Side-chain replacements in an antibody Fv against SWC7

A histidine near the end of a helix stood out at this site on SWR1-complex protein 7 (SWC7) from Kluyveromyces lactis, because aromatic side chains from both chains of the starting antibody met it. All structures and binding outcomes here were predicted by computer, and none was measured.

Target sequence: MSTQNDSIALLLLQITLYHQQELAHADSSLSLDELLVEPIVDNTVVEKFTSHSMVQIYAPELAPLNIRSIKGLISDLFTNTNIQEPKNLITLANHYYSERLNYLQEEKIPELIQQMKDEYRKLAE

Starting Fv: VH: EVQLVESGGGLVQPGGSLRLSCAASGFTFSSYNMNWVRQAPGKGLEWVSYISSDSDYIYYADSVKGRFTISRDNAKNSLSLQMNSLRDEDTAVYYCARESTSVTGWLHEYYGMDVWGQGTTVTVSS VL: DIQMTQSPSSVSASVGDRVTITCRASQGIRSWLAWYQQKPGKAPKFLIYKASSLQSGVPSRFSGSGSGTDFTLTISSLQPEDFATYYCQQAYRWPYTFGGGTKVEIK

Here is the predicted structure of the unmutated complex.
Amino acid sequence: MSTQNDSIALLLLQITLYHQQELAHADSSLSLDELLVEPIVDNTVVEKFTSHSMVQIYAPELAPLNIRSIKGLISDLFTNTNIQEPKNLITLANHYYSERLNYLQEEKIPELIQQMKDEYRKLAE
Amino acid sequence: EVQLVESGGGLVQPGGSLRLSCAASGFTFSSYNMNWVRQAPGKGLEWVSYISSDSDYIYYADSVKGRFTISRDNAKNSLSLQMNSLRDEDTAVYYCARESTSVTGWLHEYYGMDVWGQGTTVTVSS
Amino acid sequence: DIQMTQSPSSVSASVGDRVTITCRASQGIRSWLAWYQQKPGKAPKFLIYKASSLQSGVPSRFSGSGSGTDFTLTISSLQPEDFATYYCQQAYRWPYTFGGGTKVEIK
């Protein structure tokens, strides 16, 4: 899938993860270790994600999604992301961060360098 | 220099209201979580309220829940505490304090309050 | 709520003395403990975070130790400017709670 999807996935995971920390910090009956595996997704997560500028600009089709659909996206990240580590919000976030770094190093930066070389070559003509 | 300056304290009758303000300067206010902490005359410190940098997480001490409302305006670099239904036991110096945090991996760590204002005095007396 | 019990409530000491202040949490807080110094009429000053890490600008004669429930602040050689009240505070869960304070006085 495109690198925009990796960045959007990482955003959703970061918002969801921070929310779990705040919930566990505020409520002694909640275990952060458990929430990292089975996160609580409520309207705070939904609003922070759908109103975020990255979503508005790069994935506007996600902006009108409701809580059921956002829960579905998070469930899909747990189900469909292929990693060797035990799956939780942290290991999933590490995965999408690494995928974004690899894209920048292997594809985007070389592409931009080649575009600059082509432009200089045209000017020399 | 990093600075927090409280204002809005004063003398008020029980059942009255006051609004405290805290002006922040010298740092990116919108990046920091904020607290109100109070200290009654001759007593120790009591945490009052917390608000996250984006206002999405707000917590209150049980003693003030339903009576006090914390808010912030990141465009104006200001923190506020609306205090309603004031009681004699609310008499204190009120400090605005900046949260110190760090991120390790993807997890936030809360260190305490690294910058404090000078305080503003609220006196509730009949 | 997590109760923080400080002891002693006061200590009389001379310049050059080693001063030890203890703080005990009613339940485990890992290392999420801060220490503050407060002089009369002034706001608290942040001294130590994460139980043992010294805030920038704090003299090296201050040190903190402990984890779990039992914590200690030590001033290795008391100076005239160290006469103040000291508070511990847990940053582990809401609501944040402070110890009752320890007043360090001139003997």
């Amino acid at each position: 899938m495109s690198t925009q999807n990796d960045s959007i996935a990482l955003l959703l995971l970061q918002i969801t993860l921070y929310h779990q920390q705040e919930l566990a910090h505020a409520d002694s009956s909640l275990s952060l270790d458990e929430l990292l595996v089975e996160p609580i997704v409520d309207n705070t997560v939904v609003e922070k994600f759908t109103s975020h500028s990255m979503v508005q600009i790069y994935a506007p089709e996600l902006a009108p999604l409701n809580i059921r659909s956002i829960k579905g996206l998070i469930s899909d990240l747990f189900t469909n992301t292929n990693i060797q580590e035990p799956k939780n919000l942290i290991t999933l976030a590490n995965h999408y961060y690494s995928e974004r770094l690899n894209y920048l190093q292997e594809e985007k930066i070389p592409e931009l360098i080649q575009q600059m070389k082509d432009e200089y070559r045209k000017l020399a003509e | 220099e990093v600075q927090l300056v409280e204002s809005g304290g004063g003398l008020v009758q029980p059942g009255g209201s006051l609004r405290l303000s805290c002006a922040a300067s010298g740092f990116t206010f919108s990046s920091y979580n904020m607290n109100w902490v109070r200290q009654a005359p001759g007593k120790g410190l009591e945490w009052v309220s917390y608000i996250s940098s984006d206002s999405d997480y707000i917590y209150y001490a049980d003693s003030v829940k339903g009576r006090f409302t914390i808010s912030r305006d990141n465009a104006k670099n200001s923190l506020s505490l609306q205090m309603n239904s004031l009681r004699d036991e609310d008499t204190a110096v009120y400090y605005c304090a900046r949260e110190s945090t760090s991120v390790t991996g993807w997890l936030h760590e809360y260190y305490g309050m690294d910058v404090w204002g000078q305080g503003t005095t609220v006196t509730v007396s009949s | 709520d997590i109760q923080m019990t400080q002891s002693p409530s006061s200590v009389s000491a001379s310049v050059g003395d080693r001063v030890t202040i203890t703080c005990r949490a009613s339940q485990g807080i890992r290392s999420w403990l801060a220490w503050y110094q407060q002089k009369p009429g002034k706001a608290p000053k942040f001294l130590i975070y994460k139980a043992s890490s010294l805030q920038s600008g704090v003299p090296s004669r201050f040190s903190g130790s402990g984890s779990g429930t039992d914590f200690t602040l030590t001033i290795s050689s008391l100076q005239p400017e160290d006469f103040a009240t000291y508070y511990c505070q847990q940053a582990y869960r809401w609501p944040y709670t402070f110890g009752g304070g320890t007043k360090v006085e001139i003997k």

HC and LC mark the antibody's heavy and light chains, each numbered sequentially, and residues without a prefix belong to the target. The parent sequence means the best design at the time.

The first mutant was HC S52N + HC Y110W. In CDR-H2, HC S52 only grazed Y18, while HC Y110 in CDR-H3 hydrogen-bonded to E22 and leaned on that histidine, H25. Set against the starting sequence, the mutant had superior predicted binding and became the parent. The tryptophan spread across Y18, Q21, E22 and H25, the asparagine stayed marginal, and HC Y50 gained a hydrogen bond to E22. The broader ring plausibly covered the helix better, though the replacements were not separated.

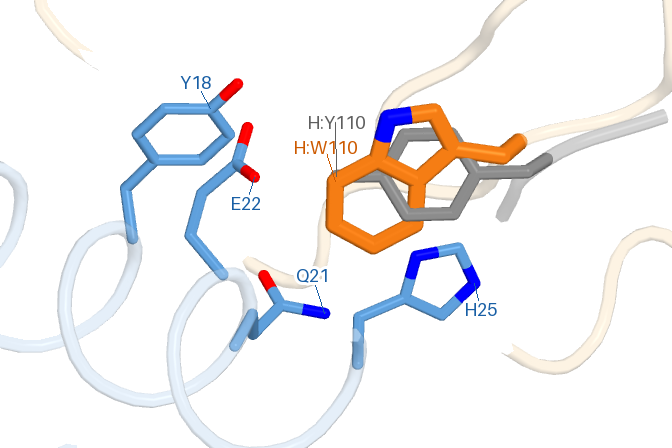
HC Y110W beside Y18, Q21, E22 and H25, with the old side chain gray, the new one orange and target residues blue. In every panel, a dashed line is a polar contact in that particular model; only those that persist from model to model count as bonds in the text.

HC W106F + HC L107Y altered CDR-H3. HC W106 had nestled among L10, Q14, A93 and Y97 and hydrogen-bonded to N94, and HC L107 had touched L17, Q21 and I90. This looked like a worse binder than the parent in the prediction and was dropped. Phenylalanine kept similar neighbors but could not donate the hydrogen bond, and tyrosine traded L17 and I90 for L32. Either loss could have mattered.

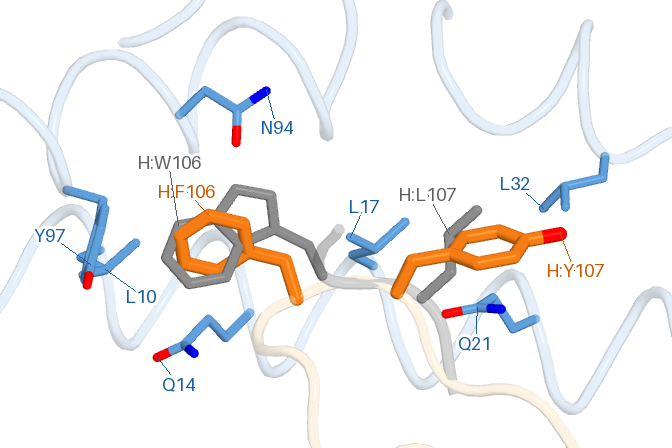
HC W106F + HC L107Y with L10, Q14, L17, Q21, L32, N94 and Y97.

HC W110H + LC R93H replaced the tryptophan spanning Y18 to H25 and a CDR-L3 arginine touching H25 and S28. It was flagged as probably looser in computed binding, so the parent stayed. HC H110 hydrogen-bonded to E22 and met H25 but missed Y18 and Q21, and HC Y50 lost its bond to E22. LC H93 still reached H25 and S28, so the smaller ring at HC 110 seemed the likelier liability.

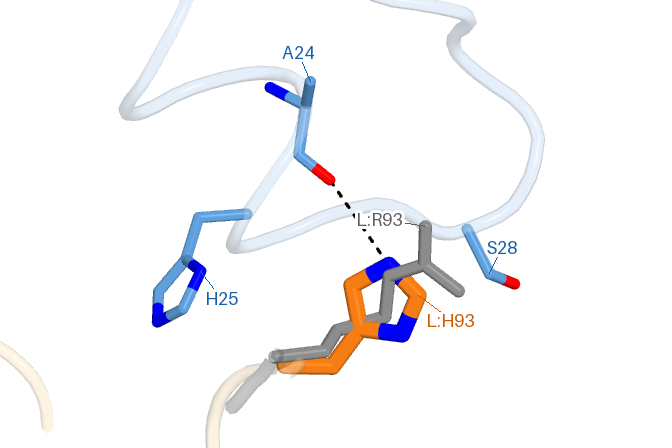
LC R93H with A24, H25 and S28.

HC N52S + LC W94Y changed an asparagine that brushed Y18 and E22 and a CDR-L3 tryptophan lying against E22, H25 and A26. Compared with the parent, its modelled binding was superior, and both replacements were carried forward. LC Y94 kept the backbone hydrogen bond with H25 and added a bond to E22, while LC Y96 gained one to H25. The serine hardly met the target. A hydroxyl suits a carboxylate, which may explain the pair's gain.

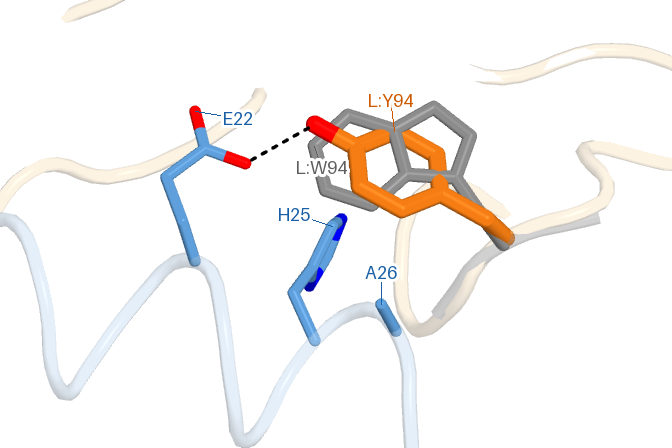
LC W94Y with E22, H25 and A26.

Next came HC Y57W + HC W110Y. HC Y57 in CDR-H2 had contacted Y18, H19, E22 and T44, with a hydrogen bond to H19, and HC W110 had covered Q21, E22 and H25. The model made this look like a far worse binder, and it was discarded. HC W57 reached L23 but lost Y18, T44 and the H19 bond. HC Y110 bonded to E22 but gave up Q21, and the HC Y50 bond to E22 disappeared. Disturbing both aromatic positions may account for the large drop.

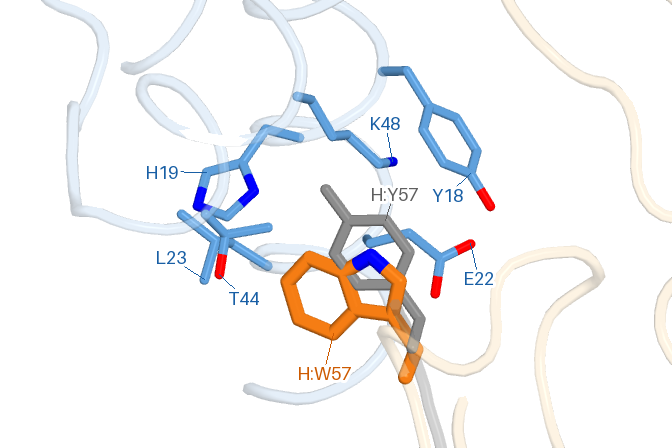
HC Y57W with Y18, H19, E22, L23, T44 and K48.

HC S52N + LC Y92H involved the serine skimming Y18 and a CDR-L3 tyrosine with a backbone hydrogen bond to H25. It registered as about indistinguishable from the parent in predicted binding and was not kept. The backbone bond survived, and the asparagine made only glancing contacts, suggesting that neither side chain mattered much.

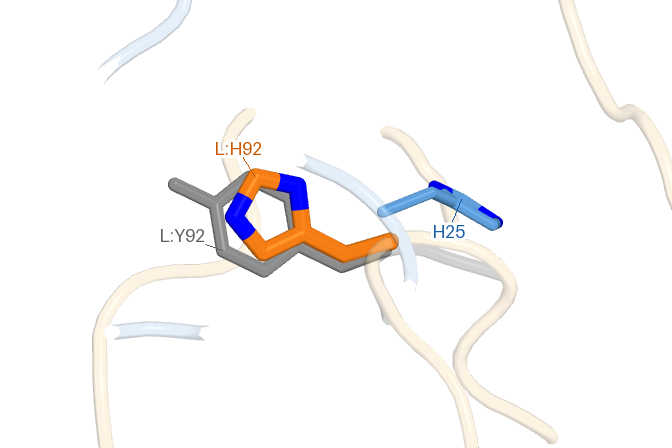
LC Y92H with H25.

HC S55K + HC S102K + LC Y92N changed serines in CDR-H2 and CDR-H3 that had no lasting target contact, plus the same tyrosine bonded to H25. Set against the parent, its computed binding was about equal, and the parent stood. Neither lysine found a steady partner and the backbone bond persisted, so the added charge apparently went unused.

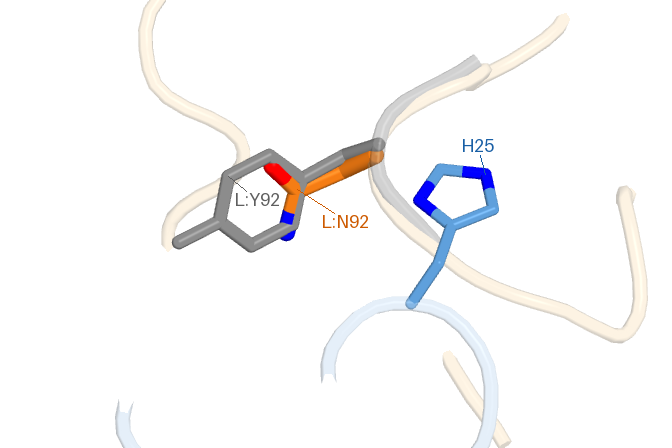
LC Y92N with H25.

HC H108Q + HC W110Y + LC Y92N replaced a CDR-H3 histidine that rested on Y18 and made a backbone hydrogen bond to Q21, along with the tryptophan over Q21, E22 and H25 and the tyrosine bonded to H25. It looked like a slightly worse binder in the model and was set aside. Both backbone bonds held, but the glutamine missed Y18. HC Y110 again lost Q21 and bonded to E22 in place of HC Y50. Thinner packing along the helix was a plausible cause.

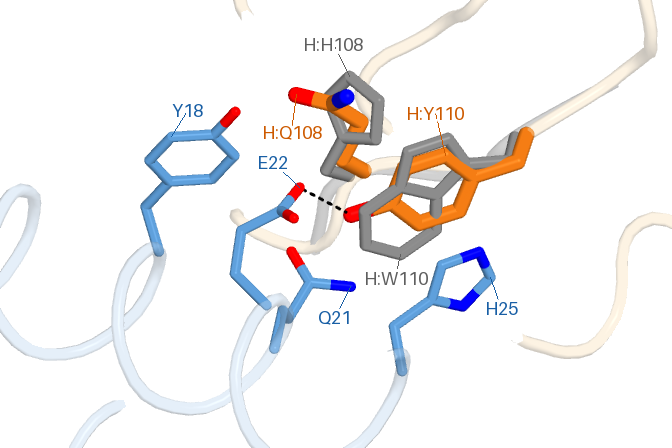
HC H108Q + HC W110Y with Y18, Q21, E22 and H25.

HC E99D + HC H108Q + LC Y92N revisited the residues meeting Y18, Q21 and H25 and shortened a CDR-H3 glutamate that had no stable target contact. Its predicted binding was flagged as roughly unchanged, and it was not adopted. This time the glutamine kept Y18, although HC Y50 lost its bond to E22 and HC W110 its contact there. Comparison with the previous mutant pointed to HC W110Y as the cost in that case, unless HC E99D was compensating here.

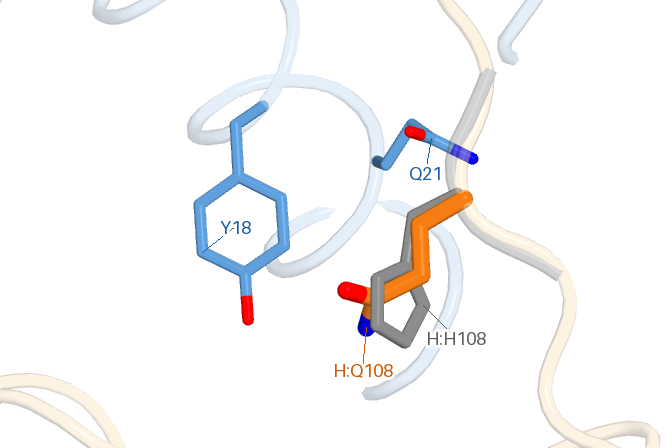
HC H108Q with Y18 and Q21.

HC D56N + HC E99D paired that shortening with the replacement of a CDR-H2 aspartate salt-bridged to K48. Against the parent, predicted binding proved slightly superior, and both replacements were kept. HC N56 gave up the salt bridge and lay against T44 and K48, while HC D99 stayed off the target. Since HC D54 already paired with K48, a neutral amide may have been easier to bury there than another carboxylate.

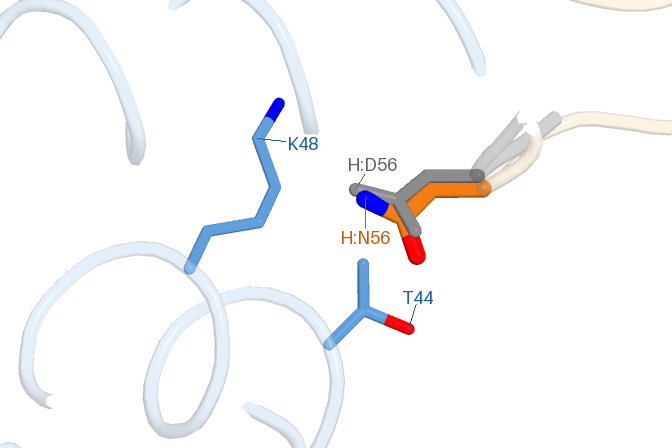
HC D56N with T44 and K48.

HC W110K, made alone, replaced the ring covering Q21, E22 and H25. It looked like a worse binder by computation and was rejected. The lysine formed a salt bridge with E22 and still touched H25, but it lost Q21, and LC Y96 let go of H25. A charge pair apparently could not substitute for a broad aromatic surface.

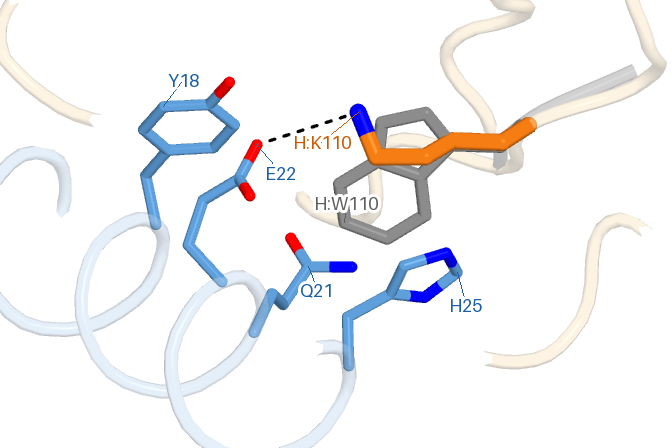
HC W110K with Y18, Q21, E22 and H25.

LC Y92N, also made alone, changed the tyrosine with the backbone bond to H25. The prediction marked it as essentially indistinguishable from the parent, which was retained. The bond remained, as expected for an interaction that does not use this position's side chain.

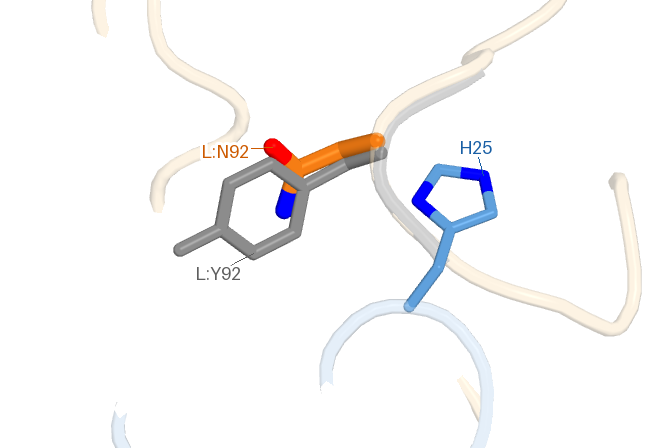
LC Y92N beside H25.

HC N56D + LC Y92N combined that replacement beside H25 with one at the asparagine touching T44 and K48. Set against the parent, its modelled binding was slightly inferior, and it was not kept. The aspartate regained the K48 salt bridge but lost T44. Because LC Y92N alone had been neutral, this implied a small preference for asparagine at HC 56.

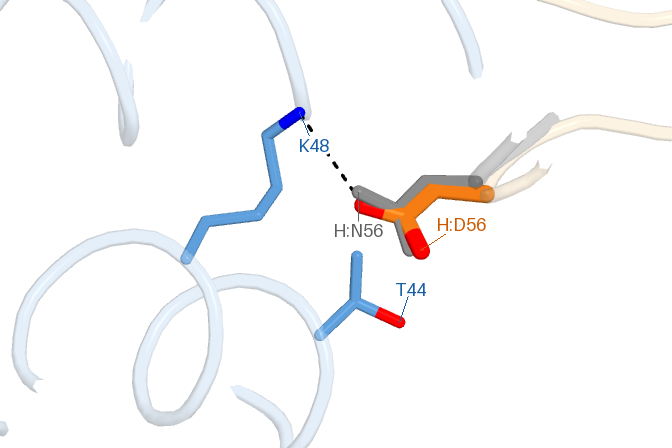
HC N56D with T44 and K48.

LC Y94H replaced the tyrosine that hydrogen-bonded to E22 and sat against H25 and A26. It looked like a worse binder in the prediction, so the parent stayed. The histidine kept the backbone bond and added a hydrogen bond to H25, but it lost E22 and A26. The shorter side chain probably could not bridge those residues as tyrosine had.

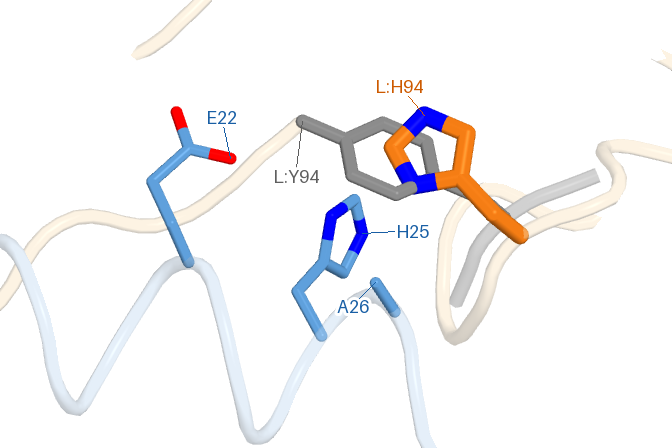
LC Y94H with E22, H25 and A26.

The best design overall carried HC D56N + HC E99D + HC Y110W + LC W94Y. It was predicted to bind far better than the starting Fv, with a confidently modelled interface.

Final Fv: VH: EVQLVESGGGLVQPGGSLRLSCAASGFTFSSYNMNWVRQAPGKGLEWVSYISSDSNYIYYADSVKGRFTISRDNAKNSLSLQMNSLRDEDTAVYYCARDSTSVTGWLHEWYGMDVWGQGTTVTVSS VL: DIQMTQSPSSVSASVGDRVTITCRASQGIRSWLAWYQQKPGKAPKFLIYKASSLQSGVPSRFSGSGSGTDFTLTISSLQPEDFATYYCQQAYRYPYTFGGGTKVEIK

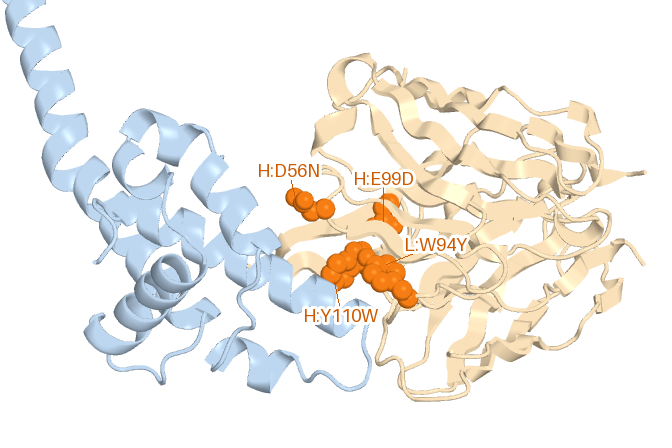
The final complex, with the target pale blue, the binder pale orange and side chains that differ from the start as orange spheres.

The predictions favored aromatic coverage of the target helix from Y18 to A26. That meant tryptophan at HC 110 over Q21, E22 and H25, and tyrosine at LC 94 bonding to E22 alongside HC Y50. On the evidence of paired replacements, they also favored keeping tyrosine at HC 57 for H19, tryptophan at HC 106 for N94 and its surroundings, and leucine at HC 107 for L17 and I90. Near K48, a neutral amide at HC 56 was slightly preferred, with HC D54 supplying the charge. LC 92 held H25 through a backbone bond and accepted tyrosine, histidine or asparagine. The changes to avoid were smaller side chains at HC 110, histidine at LC 94, and trading away packing for a salt bridge.